Mutating an antibody Fv against a DUF6922 domain-containing protein

Target, a DUF6922 domain-containing protein from Bacteroidota (possibly one domain of it): MEKNKIWFIHRILEYGLLRDWVFILKKYGIDEIAQIAINLKDLDKKTISLISVLSGVPKENFLCYNTEASNQKHWNLKKVNE

Starting Fv: VH: DVQLQESGPSLVKPSQTLSLTCSVTGDSISAGYWSWIRKFPGNRLEYMGYVNYDGDTLYNPSLKSRISITRDTSKNQYYLDLNSVTTEDTATYYCANILNFYWGQGTLVTVSA VL: DIVLTQSPATLSVTPGNSVSLSCRASQSVSTSVHWYQQKSHESPRLLIKFSKKLASGIPSRFSGSGSGTDFTLSINSVETEDFGMYFCQQSFGRLYTFGGGTKLEIK

The predicted pose of the binder on its target:
Amino acid sequence: MEKNKIWFIHRILEYGLLRDWVFILKKYGIDEIAQIAINLKDLDKKTISLISVLSGVPKENFLCYNTEASNQKHWNLKKVNE
Amino acid sequence: DVQLQESGPSLVKPSQTLSLTCSVTGDSISAGYWSWIRKFPGNRLEYMGYVNYDGDTLYNPSLKSRISITRDTSKNQYYLDLNSVTTEDTATYYCANILNFYWGQGTLVTVSA
Amino acid sequence: DIVLTQSPATLSVTPGNSVSLSCRASQSVSTSVHWYQQKSHESPRLLIKFSKKLASGIPSRFSGSGSGTDFTLSINSVETEDFGMYFCQQSFGRLYTFGGGTKLEIK
């Protein structure tokens, strides 16, 4: 159930139409959506900007906004050998 | 239906590495975010960090040089390693999926000579 | 870090009376504050999520309010099972923080 909620919201944030966005905003509220979104790896900058404006969460708090790919990948690859 | 269970030693000597295991049932750690949180004597709670579905981590900056959170998806377990412990690391350690508000039962780890 | 300050540190109450517990954030966290109860030797139990949403299975005598920096947990007609520690937690940023707690004890 929780796996499906995160996946569903992520899909709407990436690919959803305006009506899909209205649906998840009414169902979950901006603060729950933002809590999920700031931890997602793959959001485009326009989506980050929109959620940031709606929630008040600064863009730099989003994982995928401030992560230098080389610096973050370097640390993670050395620690996660799977 | 989701359950998290901490396991590991209850006593660790200073300068050693504190190592704990969280066993997860009812959900797969290949999805979501899997955290460690500790509660010090005196009831202060500290979020330590997570490992996520891609194996990426976030660590509390106060612990970043000492902490490692890893996972084994084939065992549905994730782990805490805290290096170079001192008596100030004595705490009850919880594993948690905090985004979904699931907590383990906690395990007390005492650091003493 | 976002600091959460809970007050009072200890609250003595006679069962049947109502109480309010305060949590103040050092900066706005919108409605991203959650309340937990923790009894001795137990894990935290979620009471309220996102400031005011009652968690599943939690009695309606618990309620929450607030946004921005000031948040309140209210317990209407405290029962003996309600004594224990209460913590607030913020999820506005990725580095979560907790309040110092309020101990609710029998008067």

The site was largely helical. In its middle, target Gln35 and Asn39 met both antibody chains. The heavy chain also reached target loop residues Glu2 and Lys41, while the light chain covered the acidic pair Asp31 and Glu32 and the loop from Gly56 to Pro58.

Below, H: and L: mark heavy- and light-chain residues, and unprefixed residues belong to the target. Numbering is sequential along each chain. All structures and binding outcomes were computed, not measured. Each variant was made from, and compared with, the best design so far, called the incumbent.

Variant 1. H:p.Phe101Tyr added a hydroxyl to a CDR-H3 ring that had no stable contact with the target. Predicted binding improved, and the variant became the incumbent. The tyrosine made no stable contact either, so the contacts did not explain the gain.

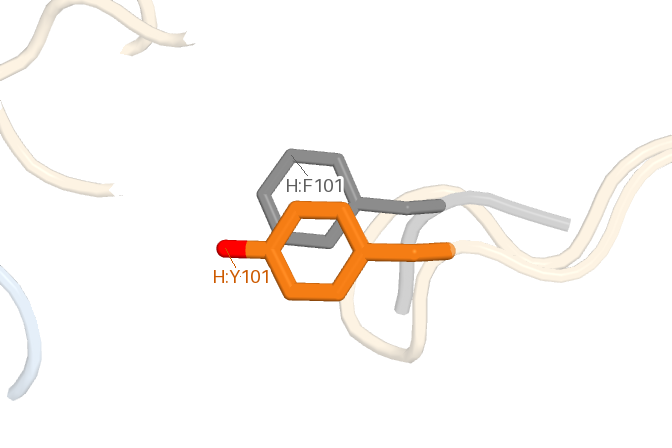
H:p.Phe101Tyr, with the old side chain in gray and the new in orange; target residues, blue in close-ups, are too distant to appear here. Here and below, any dashes link polar atoms that lie close in one sampled model; the text goes by what most predictions agree on, which may be fewer bonds.

Variant 2. L:p.Phe92Tyr changed a CDR-L3 residue that lay against Gly56 and Val57. Predicted binding was reduced, so the phenylalanine stayed. The tyrosine rested on Val57 and Pro58 and hydrogen-bonded through its backbone to Asn61, but L:Thr31 lost its backbone bond to Asp31. A hydroxyl may have been a poor match for this nonpolar loop.

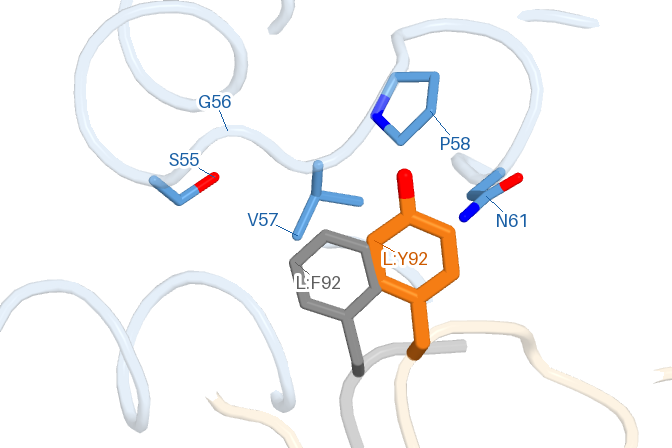
L:p.Phe92Tyr beside target Gly56, Val57, Pro58 and Asn61.

Variant 3. H:p.Asp54Glu lengthened a CDR-H2 acid salt-bridged to Lys41, and L:p.Ser91Arg replaced a CDR-L3 serine that touched and hydrogen-bonded to Gln35. The pair reduced predicted binding and was dropped. The arginine kept both interactions with Gln35, whereas the glutamate lost the bridge and sat near Asp42. Trading attraction for repulsion was a plausible cause, though the bulky arginine could have contributed.

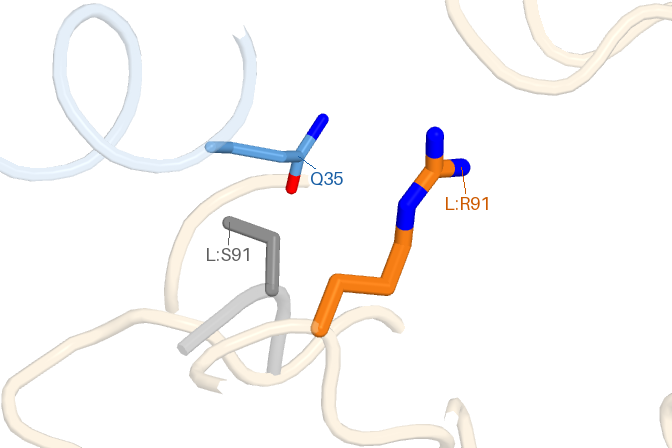
L:p.Ser91Arg with target Gln35.

Variant 4. H:p.Asp54Gln put a neutral amide in place of that same partner of Lys41. The incumbent stood, as predicted binding was reduced. Glutamine only grazed Lys41 and Asp42. With no other mutation present, this suggested that the salt bridge from H:Asp54 mattered.

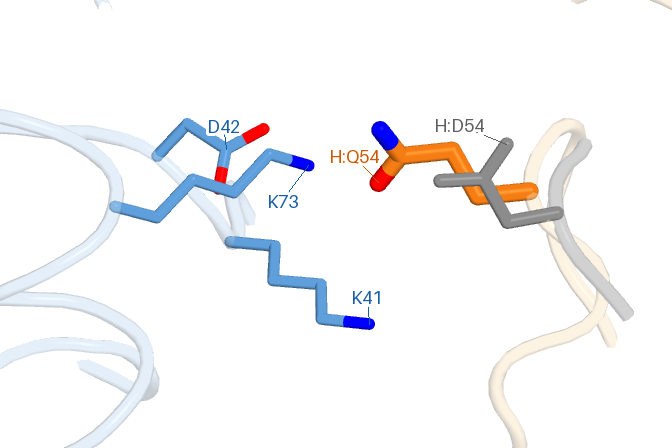
H:p.Asp54Gln near target Lys41, Asp42 and Lys73.

Variant 5. H:p.Asn100Glu altered a CDR-H3 residue in faint contact with Glu2 and Lys5, and L:p.His34Asn a CDR-L1 residue that brushed Gln35. Predicted binding was reduced, and neither was kept. The glutamate lay against Glu2, the asparagine had no lasting contact, and packing was lost between H:Tyr33 and Ile6 and between H:Tyr50 and Asn39. Adjacent acids or the looser center may have been responsible.

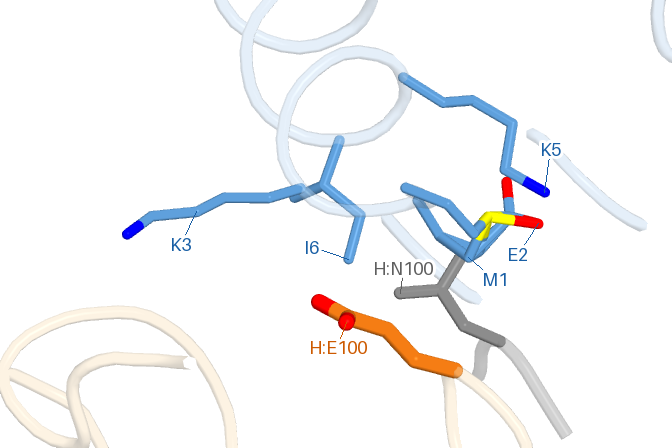
H:p.Asn100Glu by target Glu2, Lys3, Lys5 and Ile6.

Variant 6. H:p.Tyr33Leu removed a CDR-H1 ring that rested on Ile6 and Asn39 and hydrogen-bonded to the Asn39 backbone. With it, H:p.Asp56Glu extended the other CDR-H2 acid bridged to Lys41. Predicted binding was essentially unchanged, and the incumbent remained. Leucine touched only Asn39 and glutamate scarcely reached Lys41, while H:Tyr53 settled against Leu40. Either the lost interactions were worth little, or the new packing offset them.

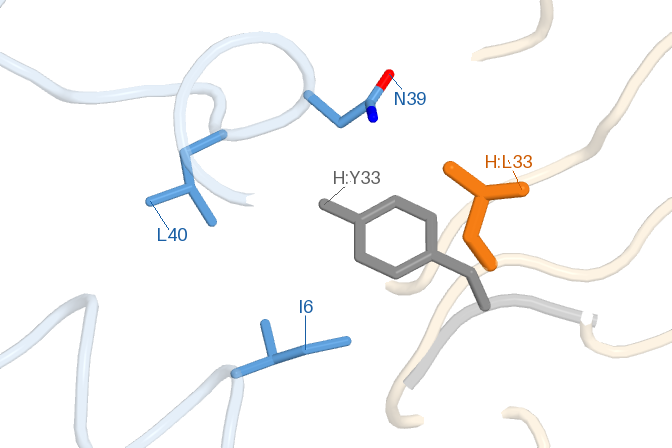
H:p.Tyr33Leu with target Ile6, Asn39 and Leu40.

Variant 7. H:p.Leu99Tyr and H:p.Asn100Arg enlarged CDR-H3 neighbors, the first packed against Gln35 and the second just within reach of Glu2 and Lys5. Predicted binding was sharply reduced, and both were discarded. The complex could not be modelled with confidence, leaving no contacts to interpret. A buried hydroxyl or a positive charge near Lys5 was a conceivable cause.

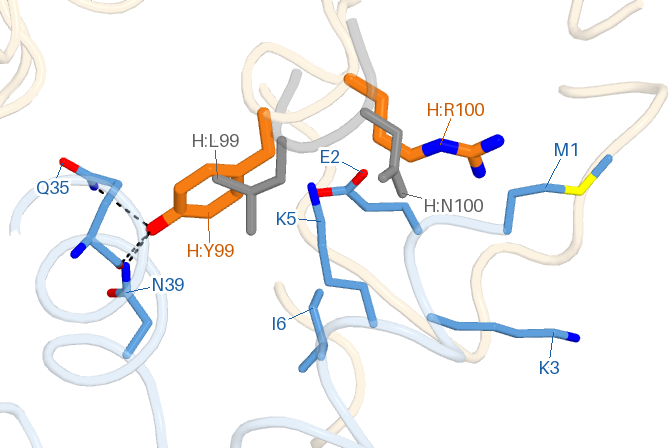
H:p.Leu99Tyr and H:p.Asn100Arg with target residues including Glu2, Lys5, Gln35 and Asn39.

Variant 8. H:p.Tyr33Lys replaced the ring on Ile6 and Asn39, while H:p.Asn100Ser shortened the residue skirting Glu2 and Lys5. This greatly reduced predicted binding and was not carried forward. No reliable binding geometry emerged. Since leucine had been tolerated in place of H:Tyr33, a charge beside nonpolar Ile6 seemed a likelier problem than loss of the ring, although the serine was never tested alone.

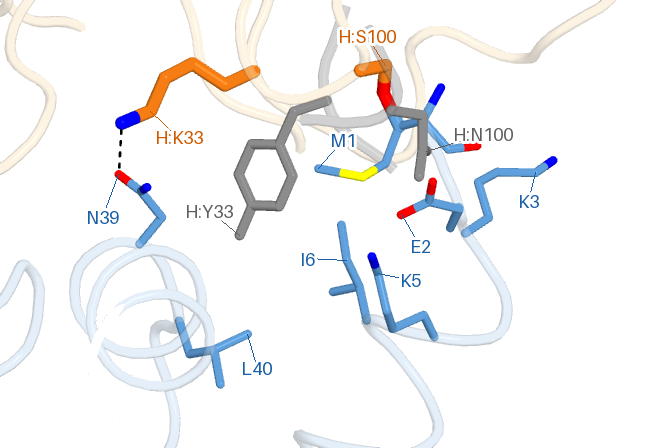
H:p.Tyr33Lys and H:p.Asn100Ser with target residues including Glu2, Lys5, Ile6 and Asn39.

Variant 9. H:p.Tyr33Phe kept the ring on Ile6 and Asn39 but deleted its hydrogen-bonding hydroxyl, and H:p.Leu99Phe enlarged the residue lying on Gln35. Together they improved predicted binding and entered the incumbent. The Fv shifted on the target, with H:Phe33 still against Ile6 and Asn39. H:Phe99 now spanned Ile6, Gln35, Ile36 and Asn39, and its backbone hydrogen-bonded to Lys5. Broader nonpolar packing probably outweighed the hydrogen bonds lost from H:Tyr33 and L:Ser91, but neither mutation could be credited alone.

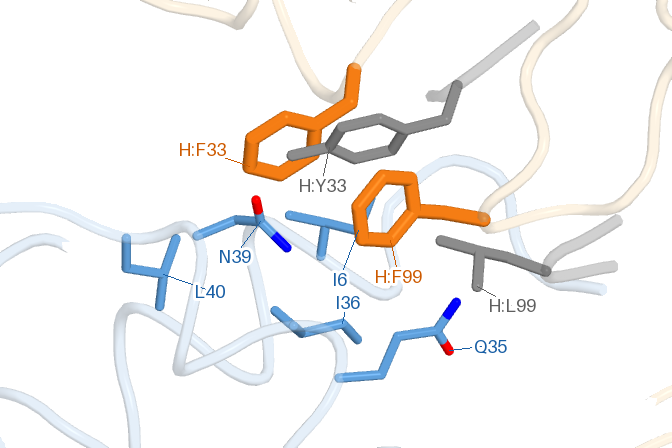
H:p.Leu99Phe and H:p.Tyr33Phe among target Ile6, Gln35, Ile36, Asn39 and Leu40.

Variant 10. H:p.Ile98Leu changed a CDR-H3 residue without stable target contact, and L:p.Ser32Gln lengthened a CDR-L1 residue that hardly reached Asp31. Predicted binding improved, and both were retained. Leucine brushed Gln35, and glutamine hydrogen-bonded to the Asp31 backbone. H:Tyr53 gained a bond to the Lys41 backbone, while L:Ser30 switched from Asp31 to the Ser55 backbone. The longer reach of glutamine may have helped, as may a subtle reshaping of CDR-H3.

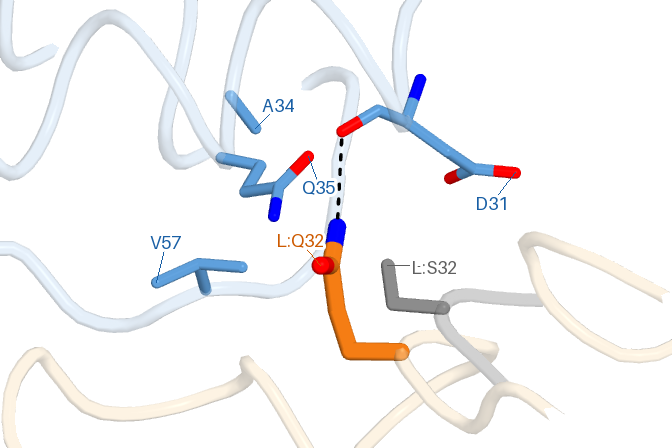
L:p.Ser32Gln next to target Asp31, Ala34, Gln35 and Val57.

Variant 11. H:p.Phe33Trp expanded the ring now sitting on Ile6, Asn39 and Leu40, and H:p.Tyr101Leu removed one that by now lightly touched Gln35. A large reduction in predicted binding ruled the pair out. Tryptophan added contact with Ile36 and a bond to the Asn39 backbone, but the Fv moved and H:Phe99 lost its bond to Lys5. The indole may have crowded the center, or CDR-H3 may have needed its tyrosine.

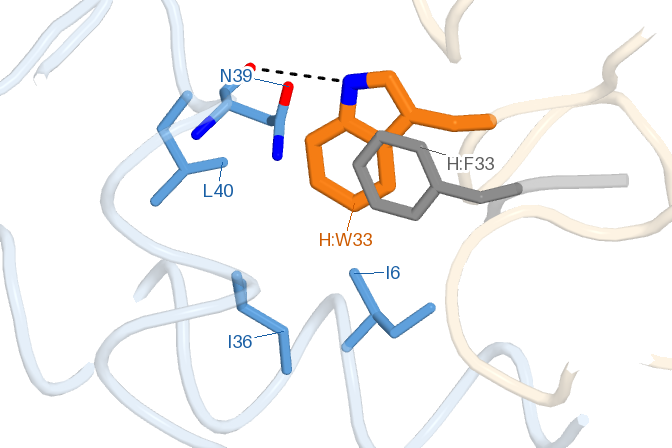
H:p.Phe33Trp with target Ile6, Ile36, Asn39 and Leu40.

Variant 12. H:p.Gly26Ile added a branched side chain where CDR-H1 skimmed Lys3. It left predicted binding about unchanged and was not adopted. Isoleucine found no steady partner, suggesting that this position lay outside the working interface.

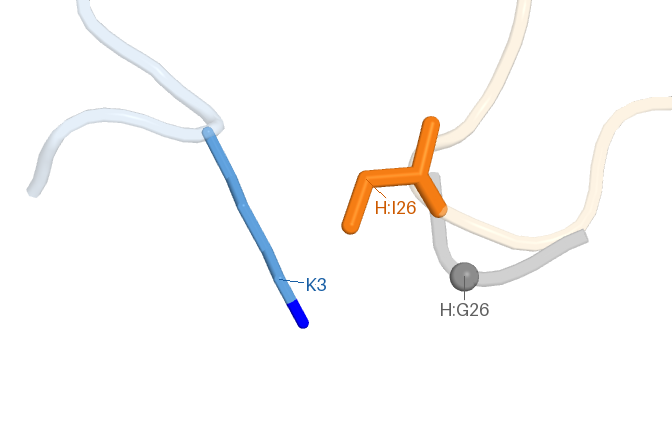
H:p.Gly26Ile near target Lys3.

Variant 13. L:p.Ser30Tyr and L:p.Thr31Ile replaced small CDR-L1 residues hydrogen-bonded to the Ser55 backbone and to Asp31, respectively. Predicted binding was strongly reduced, so the incumbent held. Tyrosine lay against Gly56 and isoleucine against Asp31, but both hydrogen bonds vanished, along with those from L:Gln32 to Asp31 and H:Tyr50 to Asn39. New salt bridges from L:Lys49 to Glu32 and L:Lys53 to Asp31 apparently could not replace this polar network.

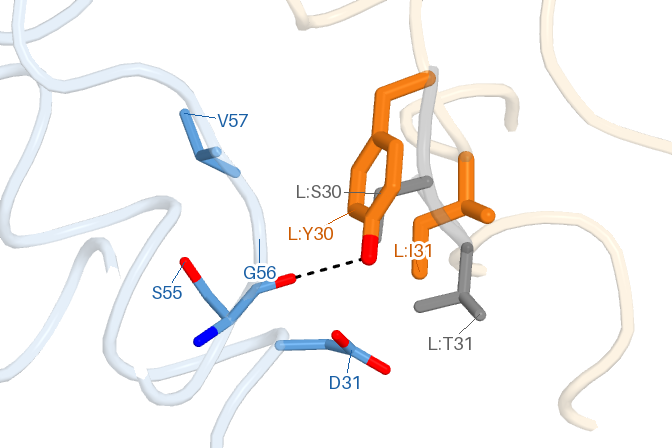
L:p.Ser30Tyr and L:p.Thr31Ile facing target Asp31, Ser55, Gly56 and Val57.

Variant 14. H:p.Tyr101Leu removed the ring at the fringe of Gln35, and L:p.Gln32Ser reverted the residue bonded to the Asp31 backbone. With predicted binding greatly reduced, both were set aside. Leucine met Glu2, serine made only glancing contact with Asp31, and H:Phe99 lost its bond to Lys5. That bond had also gone in variant 11, hinting that H:Tyr101 supported CDR-H3, though neither variant isolated its effect.

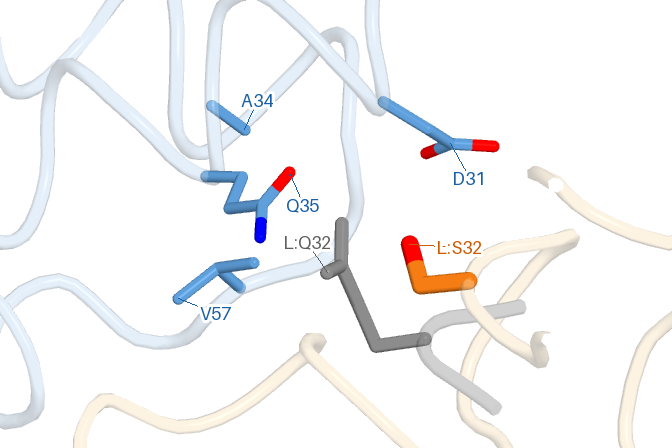
L:p.Gln32Ser with target Asp31, Ala34, Gln35 and Val57.

Variant 15. H:p.Asp54Arg reversed the charge paired with Lys41, and H:p.Leu98Asn put a polar group where leucine brushed Gln35. Predicted binding was reduced by a wide margin, and the variant was rejected. Arginine lay on His10 and bridged to Glu14 and Asp42, while asparagine touched Ile6. However, the bridge from this position to Lys41 was gone, H:Tyr53 released Leu40 and Lys41, and H:Phe99 lost its bond to Lys5. Either mutation may have pulled the heavy-chain loops out of place.

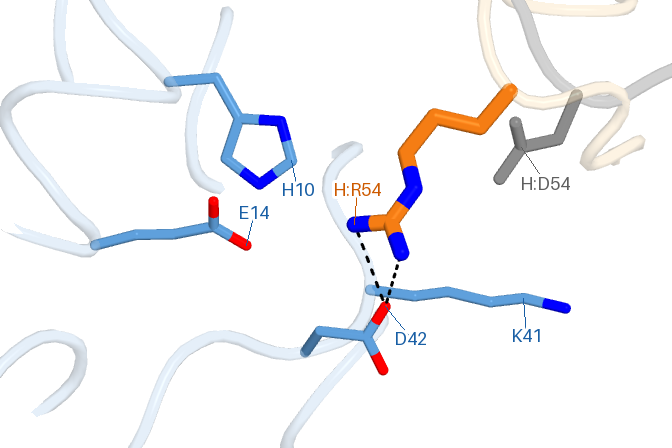
H:p.Asp54Arg among target His10, Glu14, Lys41 and Asp42.

Variant 16. H:p.Tyr53Gln replaced a CDR-H2 ring that covered His10 and Leu40 and hydrogen-bonded to the Lys41 backbone. Predicted binding was roughly unchanged, and the tyrosine stayed. Glutamine only grazed Ile6 and Leu40, so the tyrosine's contacts seemed to be worth less than their extent suggested.

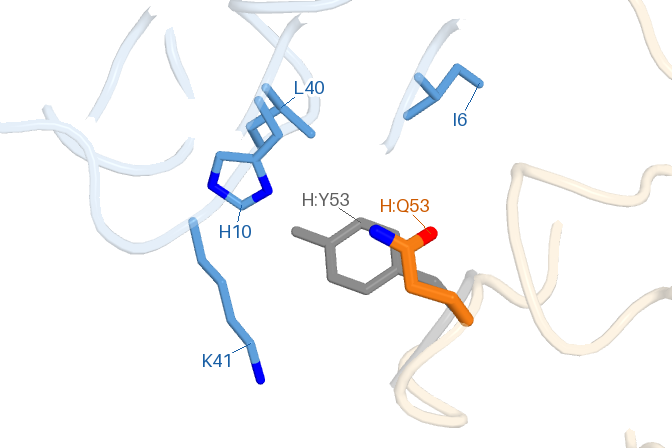
H:p.Tyr53Gln with target Ile6, His10, Leu40 and Lys41.

The best design overall was variant 10, with predicted binding greatly improved over the start and a confidently modelled interface. It carried H:p.Tyr33Phe, H:p.Ile98Leu, H:p.Leu99Phe, H:p.Phe101Tyr and L:p.Ser32Gln.

Final Fv: VH: DVQLQESGPSLVKPSQTLSLTCSVTGDSISAGFWSWIRKFPGNRLEYMGYVNYDGDTLYNPSLKSRISITRDTSKNQYYLDLNSVTTEDTATYYCANLFNYYWGQGTLVTVSA VL: DIVLTQSPATLSVTPGNSVSLSCRASQSVSTQVHWYQQKSHESPRLLIKFSKKLASGIPSRFSGSGSGTDFTLSINSVETEDFGMYFCQQSFGRLYTFGGGTKLEIK

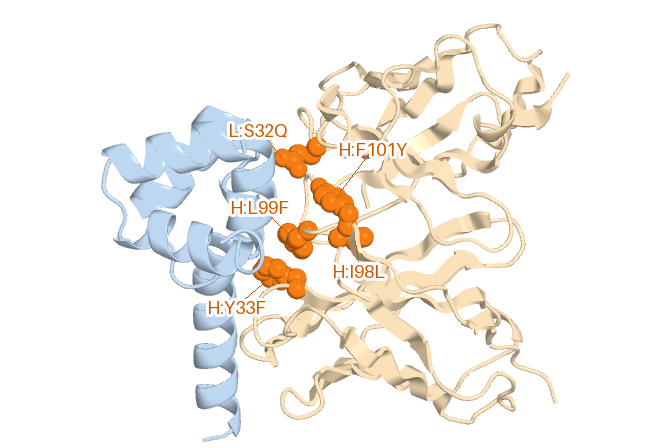
The final complex, with the target in pale blue, the Fv in pale orange and side chains that differ from the start as orange spheres.

At the center of this site, the predictions favored nonpolar rings, H:Phe33 and H:Phe99, over the patch formed by Ile6, Gln35, Ile36, Asn39 and Leu40. Around them they favored a short acid, H:Asp54, facing Lys41; the hydrogen-bonding L:Ser30, L:Thr31 and L:Gln32 toward Ser55 and Asp31; and a ring without a hydroxyl, L:Phe92, on Val57 and Pro58. H:Tyr101 was preferred despite little contact, and the best design paired it with nonpolar H:Leu98. H:Tyr50, L:Phe50, L:Lys53 and L:Arg94 also lined the interface but were never varied, while H:Gly26, H:Tyr53 and probably H:Asp56 allowed some latitude.

The predictions argued against replacing H:Asp54 or adding a hydroxyl to L:Phe92. On the less certain evidence of paired mutations, they also disfavored lysine or tryptophan in place of H:Phe33, tyrosine in place of H:Phe99, a charge at H:Asn100, leucine in place of H:Tyr101 and bulky substitutes for L:Ser30 and L:Thr31. New salt bridges at the rim did not rescue predicted binding when the existing hydrogen bonds and packing were disturbed.